# Side-chain swaps in a minibinder for a bacterial NUDIX protein

The target is a bacterial NUDIX domain-containing protein.

Target sequence: MPTLGAFAVIFDSSGNVLLCHRTDRDMWNLPGGRVELCETPSDAVVREVLEEVGLRVRVQRLLGIYSVPRKNDLVFSFQCAPIGGVLGTSDEADRVAWFGRTSIPANTLLRHIERIEDAYALAEGACVKIQK

Starting minibinder: SEKGYYSAGEFYLPIQYSISKKIQDDFEKNGGKLKDEEKFKEEQTKEVMKKYNVSEKEAKDVVSKITDGAVKVFKREWEEEN

Predicted structure:
């Protein structure tokens, strides 16, 4: 059975995207995690963002569904907006920062770069993609 | 942008994804490395200039930064899996 994931592309009012730096390696990624029992993907992404980076967010739209067969993952990615909370670190993220579209760290997880690109490119609607 | 060229920053994400994908593929093909990093950068700089109509200076800067960062990431991932 594939695992279900929920990840957020969170934009501030200037169009910068929020990324987390992993505690276990020198790499940036989007906030998110597994969808738990009795939880929708939308609920999961709101919970995971709060847990990982301290932000409360509103889901604005489904950005896409990304199948990652090599990891046996099916991932729901959402575009989100902050509505409260205080940005902070967690056991899973030792740095959290906003990045402009011209300053995304080169050591960002490749699958997540694609999702960020999709968020900037798609004004509306959602995509269905396969990622490596 | 300068004198009819677009800014490379306007296309940063598509460039980043394209280059990183090629490096990922090369790492899988060549056992955890780029075969010739300088040649790769030269070829990608030309492709970026042609595809996006950006100056050589901006293309070189973007390509170099992206390649260096992506190589670090994929080298780390290769070593952890092999």
């Amino acid at each position: 059975m594939p695992t279900l994931g929920a990840f957020a592309v969170i934009f501030d009012s200037s169009g910068n995207v929020l990324l987390c730096h992993r505690t276990d390696r020198d790499m940036w990624n989007l906030p998110g995690g597994r969808v738990e029992l009795c939880e929708t993907p939308s609920d999961a992404v709101v919970r995971e963002v709060l847990e990982e980076v301290g932000l409360r967010v509103r889901v604005q739209r489904l950005l896409g569904i990304y199948s990652v067969p090599r990891k046996n993952d099916l991932v729901f990615s959402f575009q989100c907006a902050p509505i409260g909370g205080v940005l902070g670190t967690s056991d899973e993220a030792d740095r959290v920062a906003w990045f402009g579209r011209t300053s995304i760290p080169a050591n960002t997880l490749l699958r997540h770069i694609e999702r960020i690109e999709d968020a900037y490119a798609l004004a509306e609607g959602a995509c269905v993609k396969i990622q490596k | 942008s300068e004198k009819g060229y677009y800014s490379a920053g306007e296309f940063y994400l598509p460039i980043q994804y394209s280059i990183s994908k090629k490096i990922q593929d090369d790492f899988e093909k060549n056992g955890g490395k780029l075969k010739d990093e300088e040649k790769f950068k030269e070829e990608q700089t030309k492709e970026v200039m042609k595809k996006y109509n950006v100056s050589e200076k901006e293309a070189k800067d973007v390509v170099s930064k992206i390649t260096d960062g992506a190589v670090k990431v994929f080298k780390r991932e290769w070593e952890e899996e092999n």

Every structure and outcome here is a computed prediction, with nothing measured in a lab.

## The binder's first and third helices

Trial 1. In which direction does Q16Y/G69M shift predicted affinity from that of the starting design?

Result: Downward; affinity likely drops. Binder Gln16 lies against target Ile104 and Ile113 and hydrogen-bonds to the Pro105 backbone, while binder Gly69 grazes target Ala106 and Asn107. The variant cannot be placed reliably, so crowding by either larger side chain is only a guess. The starting design remains the reference, the best so far, on which the next swaps are made.

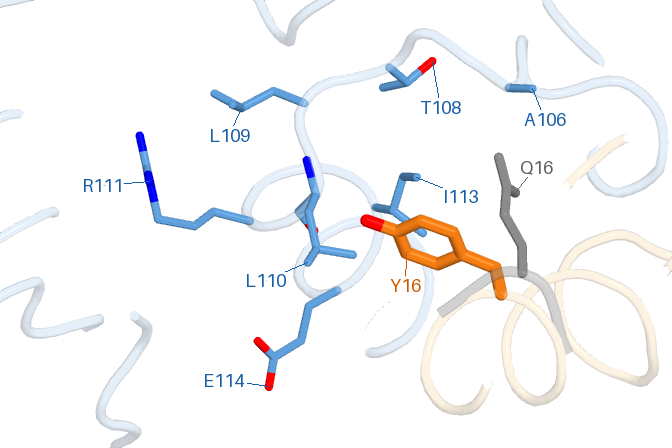
Q16Y laid onto the earlier pose, with the old side chain gray, the new one orange and target residues, including Ala106, Leu110 and Ile113, blue. Throughout, dashed lines are the polar contacts of just the one model drawn; the text follows the consensus of the predictions, so the two can differ.

Trial 2. Is predicted binding lower or higher after G9K/Q16L?

Result: Much higher. Binder Leu16 gives up glutamine's hydrogen bond but nestles among target Ile104, Ala106 and Ile113, a nonpolar patch that plausibly suits leucine. Binder Lys9, like the glycine before it, only brushes target Thr102. Elsewhere, binder Val73 reaches target Met27 and binder Glu81 pairs with target Lys71, while binder Leu13 leaves target Ile116. Neither swap is tested alone, and both enter the reference.

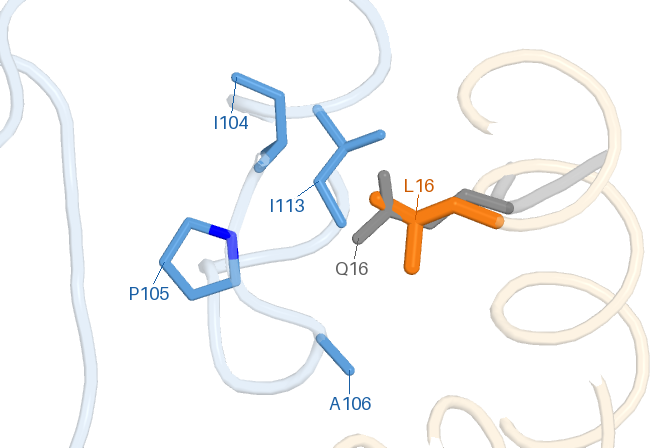
Q16L beside target Ile104, Pro105, Ala106 and Ile113.

Trial 3. Say I66K/E81Y goes into the binder. Is a gain, a loss or no real change in binding expected?

Result: A large loss. Tyrosine removes the charge that binder Glu81 uses to pair with target Lys71, and lysine adds a charge where binder Ile66 skims nonpolar target Ala106. Either could be costly, but no dependable complex emerges to tell them apart. Both are dropped.

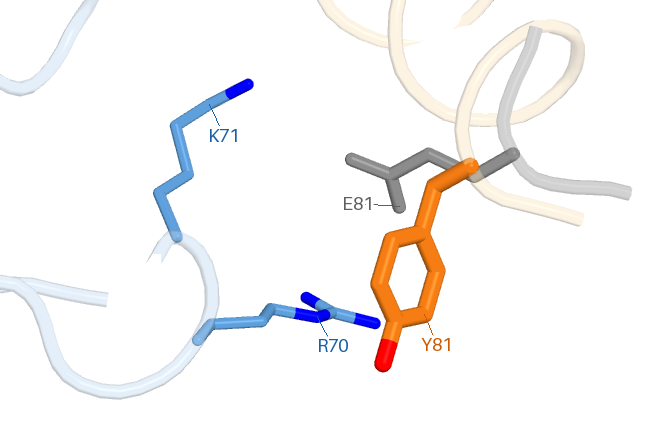
E81Y with target Arg70 and Lys71.

Trial 4. Where is the S20L/V73L variant predicted to land relative to the reference?

Result: Far below it. Binder Ser20 lightly touches target Leu110 and Ile113, and binder Val73 rests on target Met27 and Asn107. Both swaps add bulk, perhaps more than these sites allow, though the variant's position is too uncertain to show a clash. The reference stands.

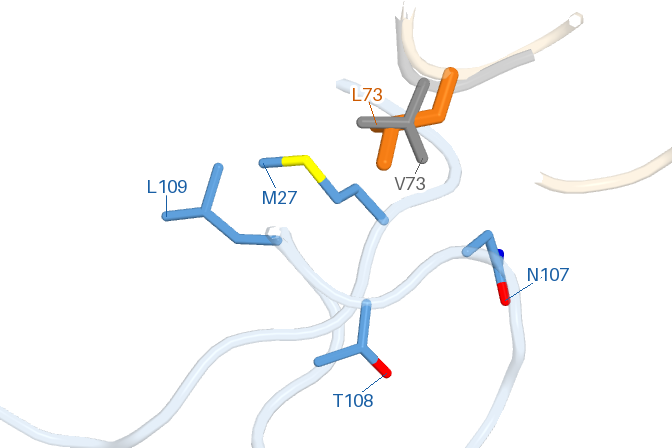
V73L laid onto the earlier pose, near target Met27, Asn107, Thr108 and Leu109.

Trial 5. Which way does computed affinity move with L16M/I66M?

Result: Downward. Binder Met16 keeps leucine's partners and adds target Pro105, and binder Met66 sits more fully against target Ala106. Other contacts appear too, although binder Leu13 loses target Glu117. The contacts do not readily explain the decline; holding flexible methionines still may cost more than the extra packing returns. Leu16 and Ile66 stay in the binder.

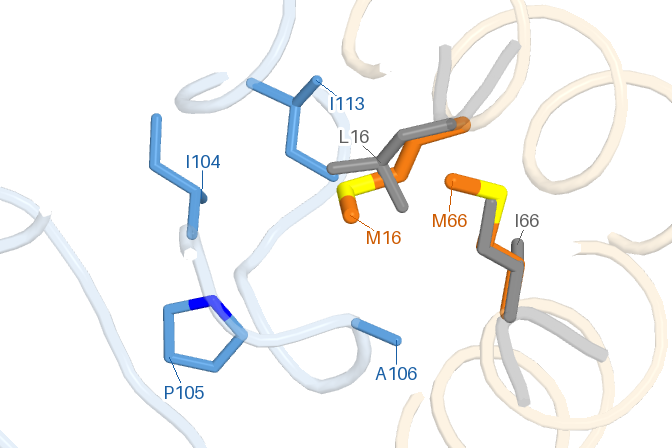
L16M/I66M with target Ile104, Pro105, Ala106 and Ile113.

Trial 6. Can you predict how Y17N shifts affinity for the target?

Result: Downward; affinity likely drops sharply. Binder Tyr17 spreads across Leu110, Ile113 and Glu114 on a target helix. Small, polar asparagine probably cannot replace that broad ring, and the variant has no trustworthy placement. The tyrosine stays.

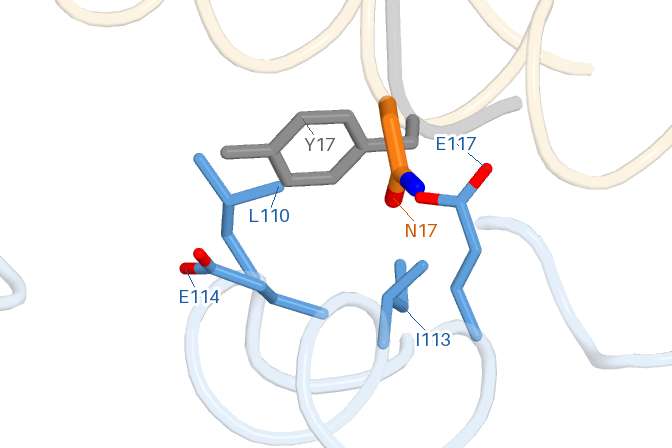
Y17N laid onto the earlier pose, facing target Leu110, Ile113, Glu114 and Glu117.

## The target's Arg70 and Lys132

Trial 7. Does E28D leave modelled binding lower or higher?

Result: Higher. In the reference, binder Glu28 forms a salt bridge with target Arg70, whereas Asp28 bridges both Arg70 and Lys132. The shorter acid may sit better between these positive groups, although glutamate also reaches both in the starting design, so the added bridge may not be the whole reason. E28D joins the reference.

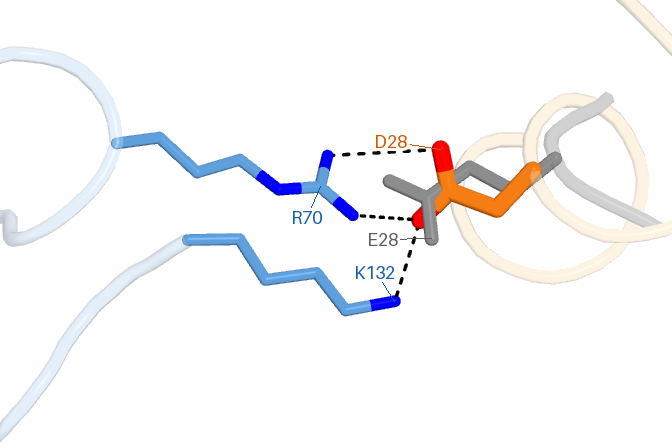
E28D with target Arg70 and Lys132.

## The target's Ala106 loop and the helix beyond it

Trial 8. Suppose the binder carries A70I. Does the prediction show a gain, a loss or no real change in binding?

Result: A large loss. Binder Ala70 just grazes target Ala106, and isoleucine makes fuller contact there. Some packing appears elsewhere, but binder Gln24, Asp25 and Asp28 all lose hold of target Lys132. The branched side chain may nudge the binder out of position. The swap is discarded.

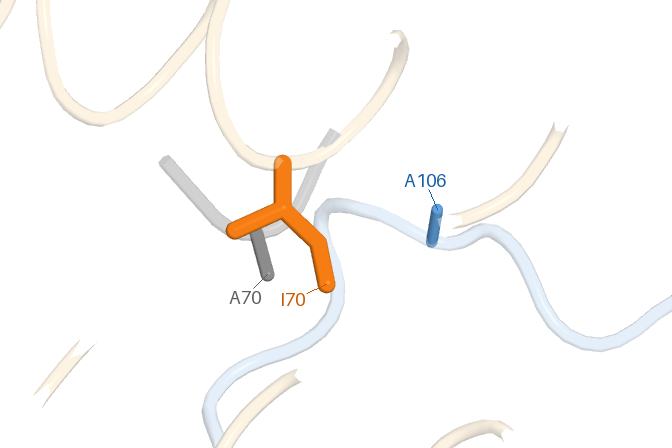
A70I next to target Ala106.

Trial 9. Where does the prediction put L13Y relative to the reference?

Result: Far below it. Binder Leu13 leans on target Glu117 and Tyr120. Tyrosine hydrogen-bonds to Glu117 and reaches target Arg101 and Ile104, but leaves Tyr120. Meanwhile binder Tyr12 loses its packing against Ile104, and binder Arg76 its hydrogen bond to the target Asp24 backbone. The new ring may gain contacts at its neighbor's expense. Leucine is retained.

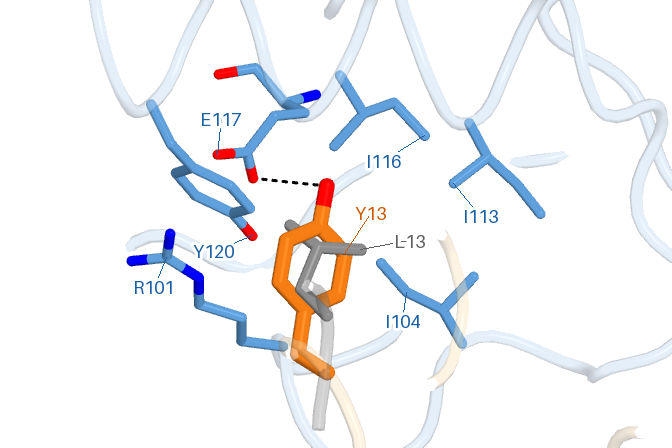
L13Y among target residues including Arg101, Ile104, Glu117 and Tyr120.

Trial 10. Which direction does expected affinity take with F74Y?

Result: Neither; it stays about the same. Binder Phe74 rests on target Leu110, and tyrosine keeps that contact while adding a hydrogen bond to the same residue's backbone. That bond may merely repay the cost of taking the hydroxyl out of water. The reference keeps phenylalanine.

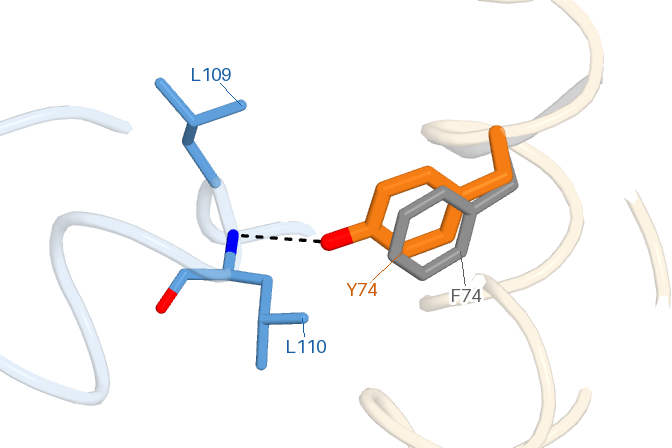
F74Y beside target Leu109 and Leu110.

Trial 11. What shift in affinity would you predict for L16Q/S20W?

Result: Downward; affinity likely falls a long way. Binder position 16 returns to a polar side chain beside target Ile104, Ala106 and Ile113, while bulky tryptophan replaces binder Ser20, which by now sits against target Leu110. Lost nonpolar packing and crowding are both plausible, but the variant yields no reliable structure and neither swap is isolated. Neither is kept.

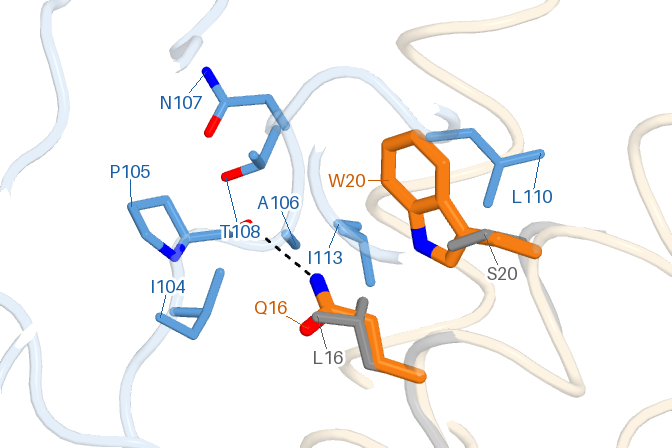
L16Q/S20W with target residues including Ile104, Ala106, Leu110 and Ile113.

Trial 12. Say A70Y is built into the binder. Gain, loss or no real change in predicted binding?

Result: A large loss. A big ring replaces the methyl group of binder Ala70 beside target Ala106, and the complex can no longer be modelled with confidence. Together with A70I, this suggests that alanine's light contact does not mean there is room to spare. Alanine stays.

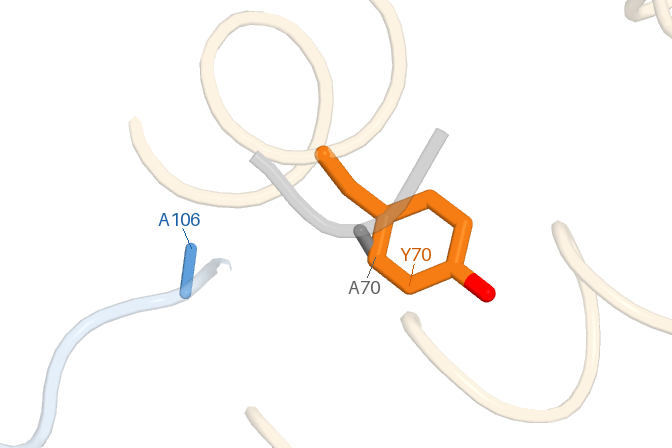
A70Y next to target Ala106.

## The target's Arg25 loop

Trial 13. After R76Q, is computed binding lower or higher?

Result: Higher. Binder Arg76 hydrogen-bonds to the target Asp24 backbone but holds its positive charge close to target Arg25. Neutral Gln76 still lies against Arg25 and makes backbone-mediated hydrogen bonds with it and target Asp26. Binder Lys72 also meets Asp26, and binder Glu77 pairs with target Arg111. Relief of like-charge repulsion probably contributes. R76Q is carried forward.

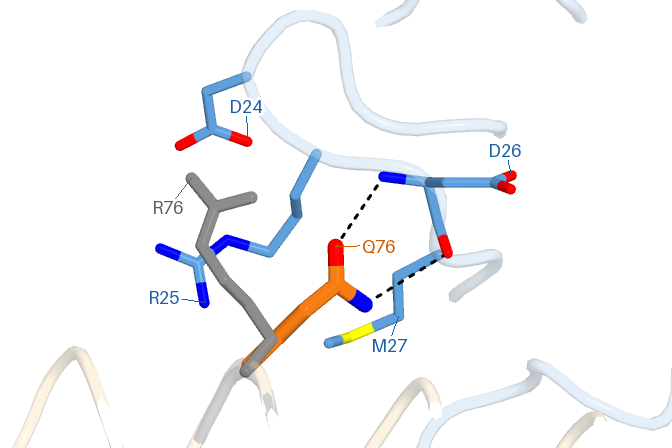
R76Q with target Asp24, Arg25, Asp26 and Met27.

Trial 14. Where is E80D expected to land against the reference?

Result: On par. Binder Asp80 keeps the salt bridge that Glu80 makes with target Arg25, though binder Gln76 loses its hydrogen bond to target Asp26. Either length of acid seems to serve here. The reference retains glutamate.

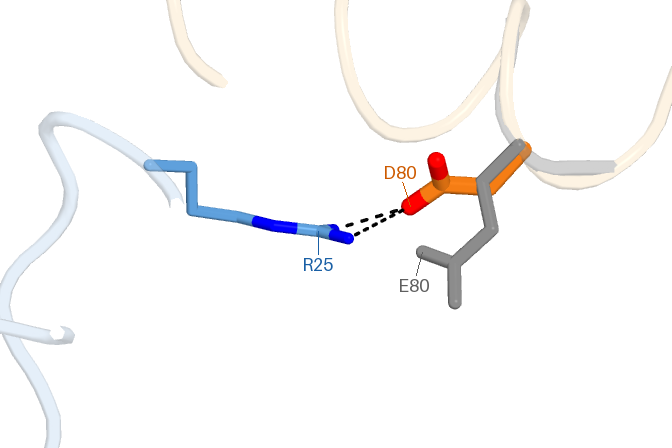
E80D facing target Arg25.

## The target surface from Thr102 to Glu117

Trial 15. Which way does P14A move predicted affinity?

Result: Nowhere; it essentially stays put. Proline and alanine at binder position 14 both only brush target Glu117. Alanine generally suits a helix better, but no benefit shows here, and the swap is not adopted.

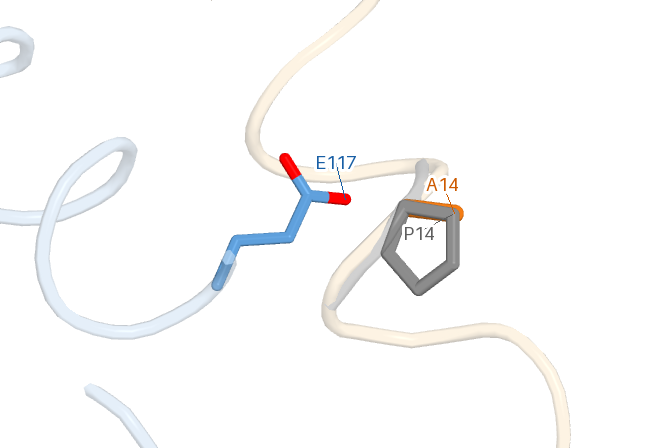
P14A near target Glu117.

Trial 16. With R76Q now in the reference, in which direction would you predict A70I shifts affinity?

Result: Downward; affinity likely drops steeply. This time binder Ile70 touches target Ala106 as lightly as alanine does. Binder Asp28 loses its bridge to target Arg70, and binder Gln76 its hydrogen bond to target Asp26. The lost contacts differ from those in trial 8, but again suggest that bulk here disturbs the wider fit. The reference is unchanged.

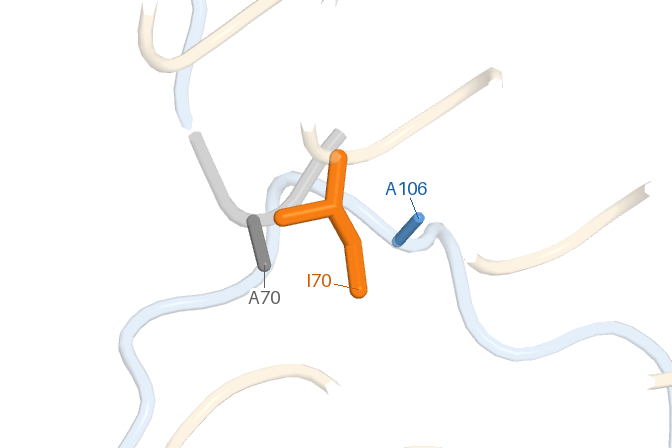
A70I beside target Ala106.

Trial 17. Is binding expected to be lower or higher with Y12S?

Result: Lower. Binder Tyr12 covers target Thr102, Ser103 and Ile104 and hydrogen-bonds to the Ile104 backbone. Serine bonds to the Thr102 backbone instead and gives up the packing. Binder Leu13 gains contact with Ile104, and binder Ala70 a backbone hydrogen bond with target Ala106, but these apparently do not make up for the ring. Tyrosine stays.

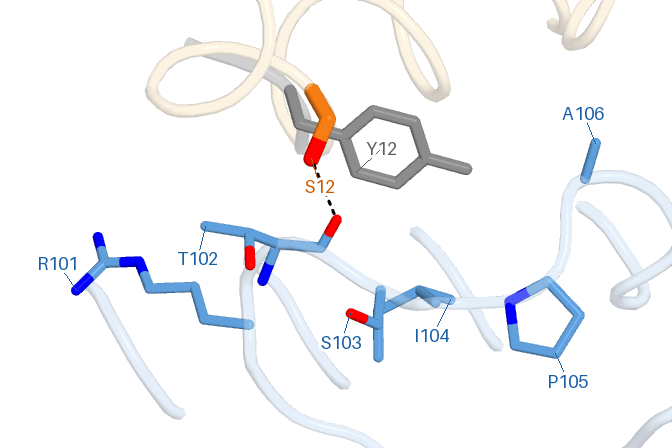
Y12S along the target loop from Arg101 to Ala106.

## What this target wants from a binder

The best design of the series carries G9K/Q16L/E28D/R76Q and ranks far above the start, with a confidently predicted interface.

Final sequence: SEKGYYSAKEFYLPILYSISKKIQDDFDKNGGKLKDEEKFKEEQTKEVMKKYNVSEKEAKDVVSKITDGAVKVFKQEWEEEN

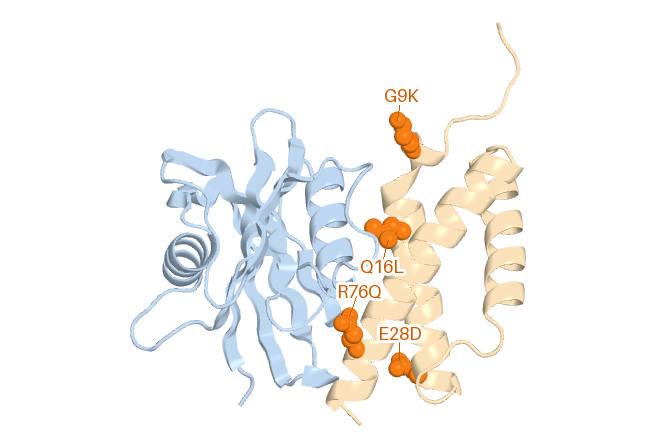
The whole final complex, with the target pale blue, the binder pale orange and side chains that differ from the start as orange spheres.

On the binder's first helix, the predictions favor tyrosine at 12 for the target's Thr102–Ile104 loop, tyrosine at 17 for the target helix around Ile113, and leucine over tyrosine at 13. Leucine at binder position 16 appears to suit target Ile104, Ala106 and Ile113, though all the evidence comes from paired swaps. Farther along, binder Asp25 and Asp28 supply negative charge for target Lys132, with Asp28 also reaching target Arg70.

On the third helix, they favor neutral glutamine over arginine at 76, beside target Arg25, and accept either acid at 80. Binder Val73 covers target Met27 and Asn107, and either phenylalanine or tyrosine at 74 serves against target Leu110. Binder Lys72, Glu77 and Glu81 pair with target Asp26, Arg111 and Lys71, respectively, though none is tested alone.

The predictions disfavor enlarging binder Ala70 or trading binder Tyr12 or Tyr17 for a small polar residue. Larger side chains at binder positions 20, 69 and 73, and replacements for Ile66 or Glu81, also fare poorly, but are seen only in paired swaps. A new contact is no guarantee of better predicted binding, so each swap is best judged by what happens across the whole interface.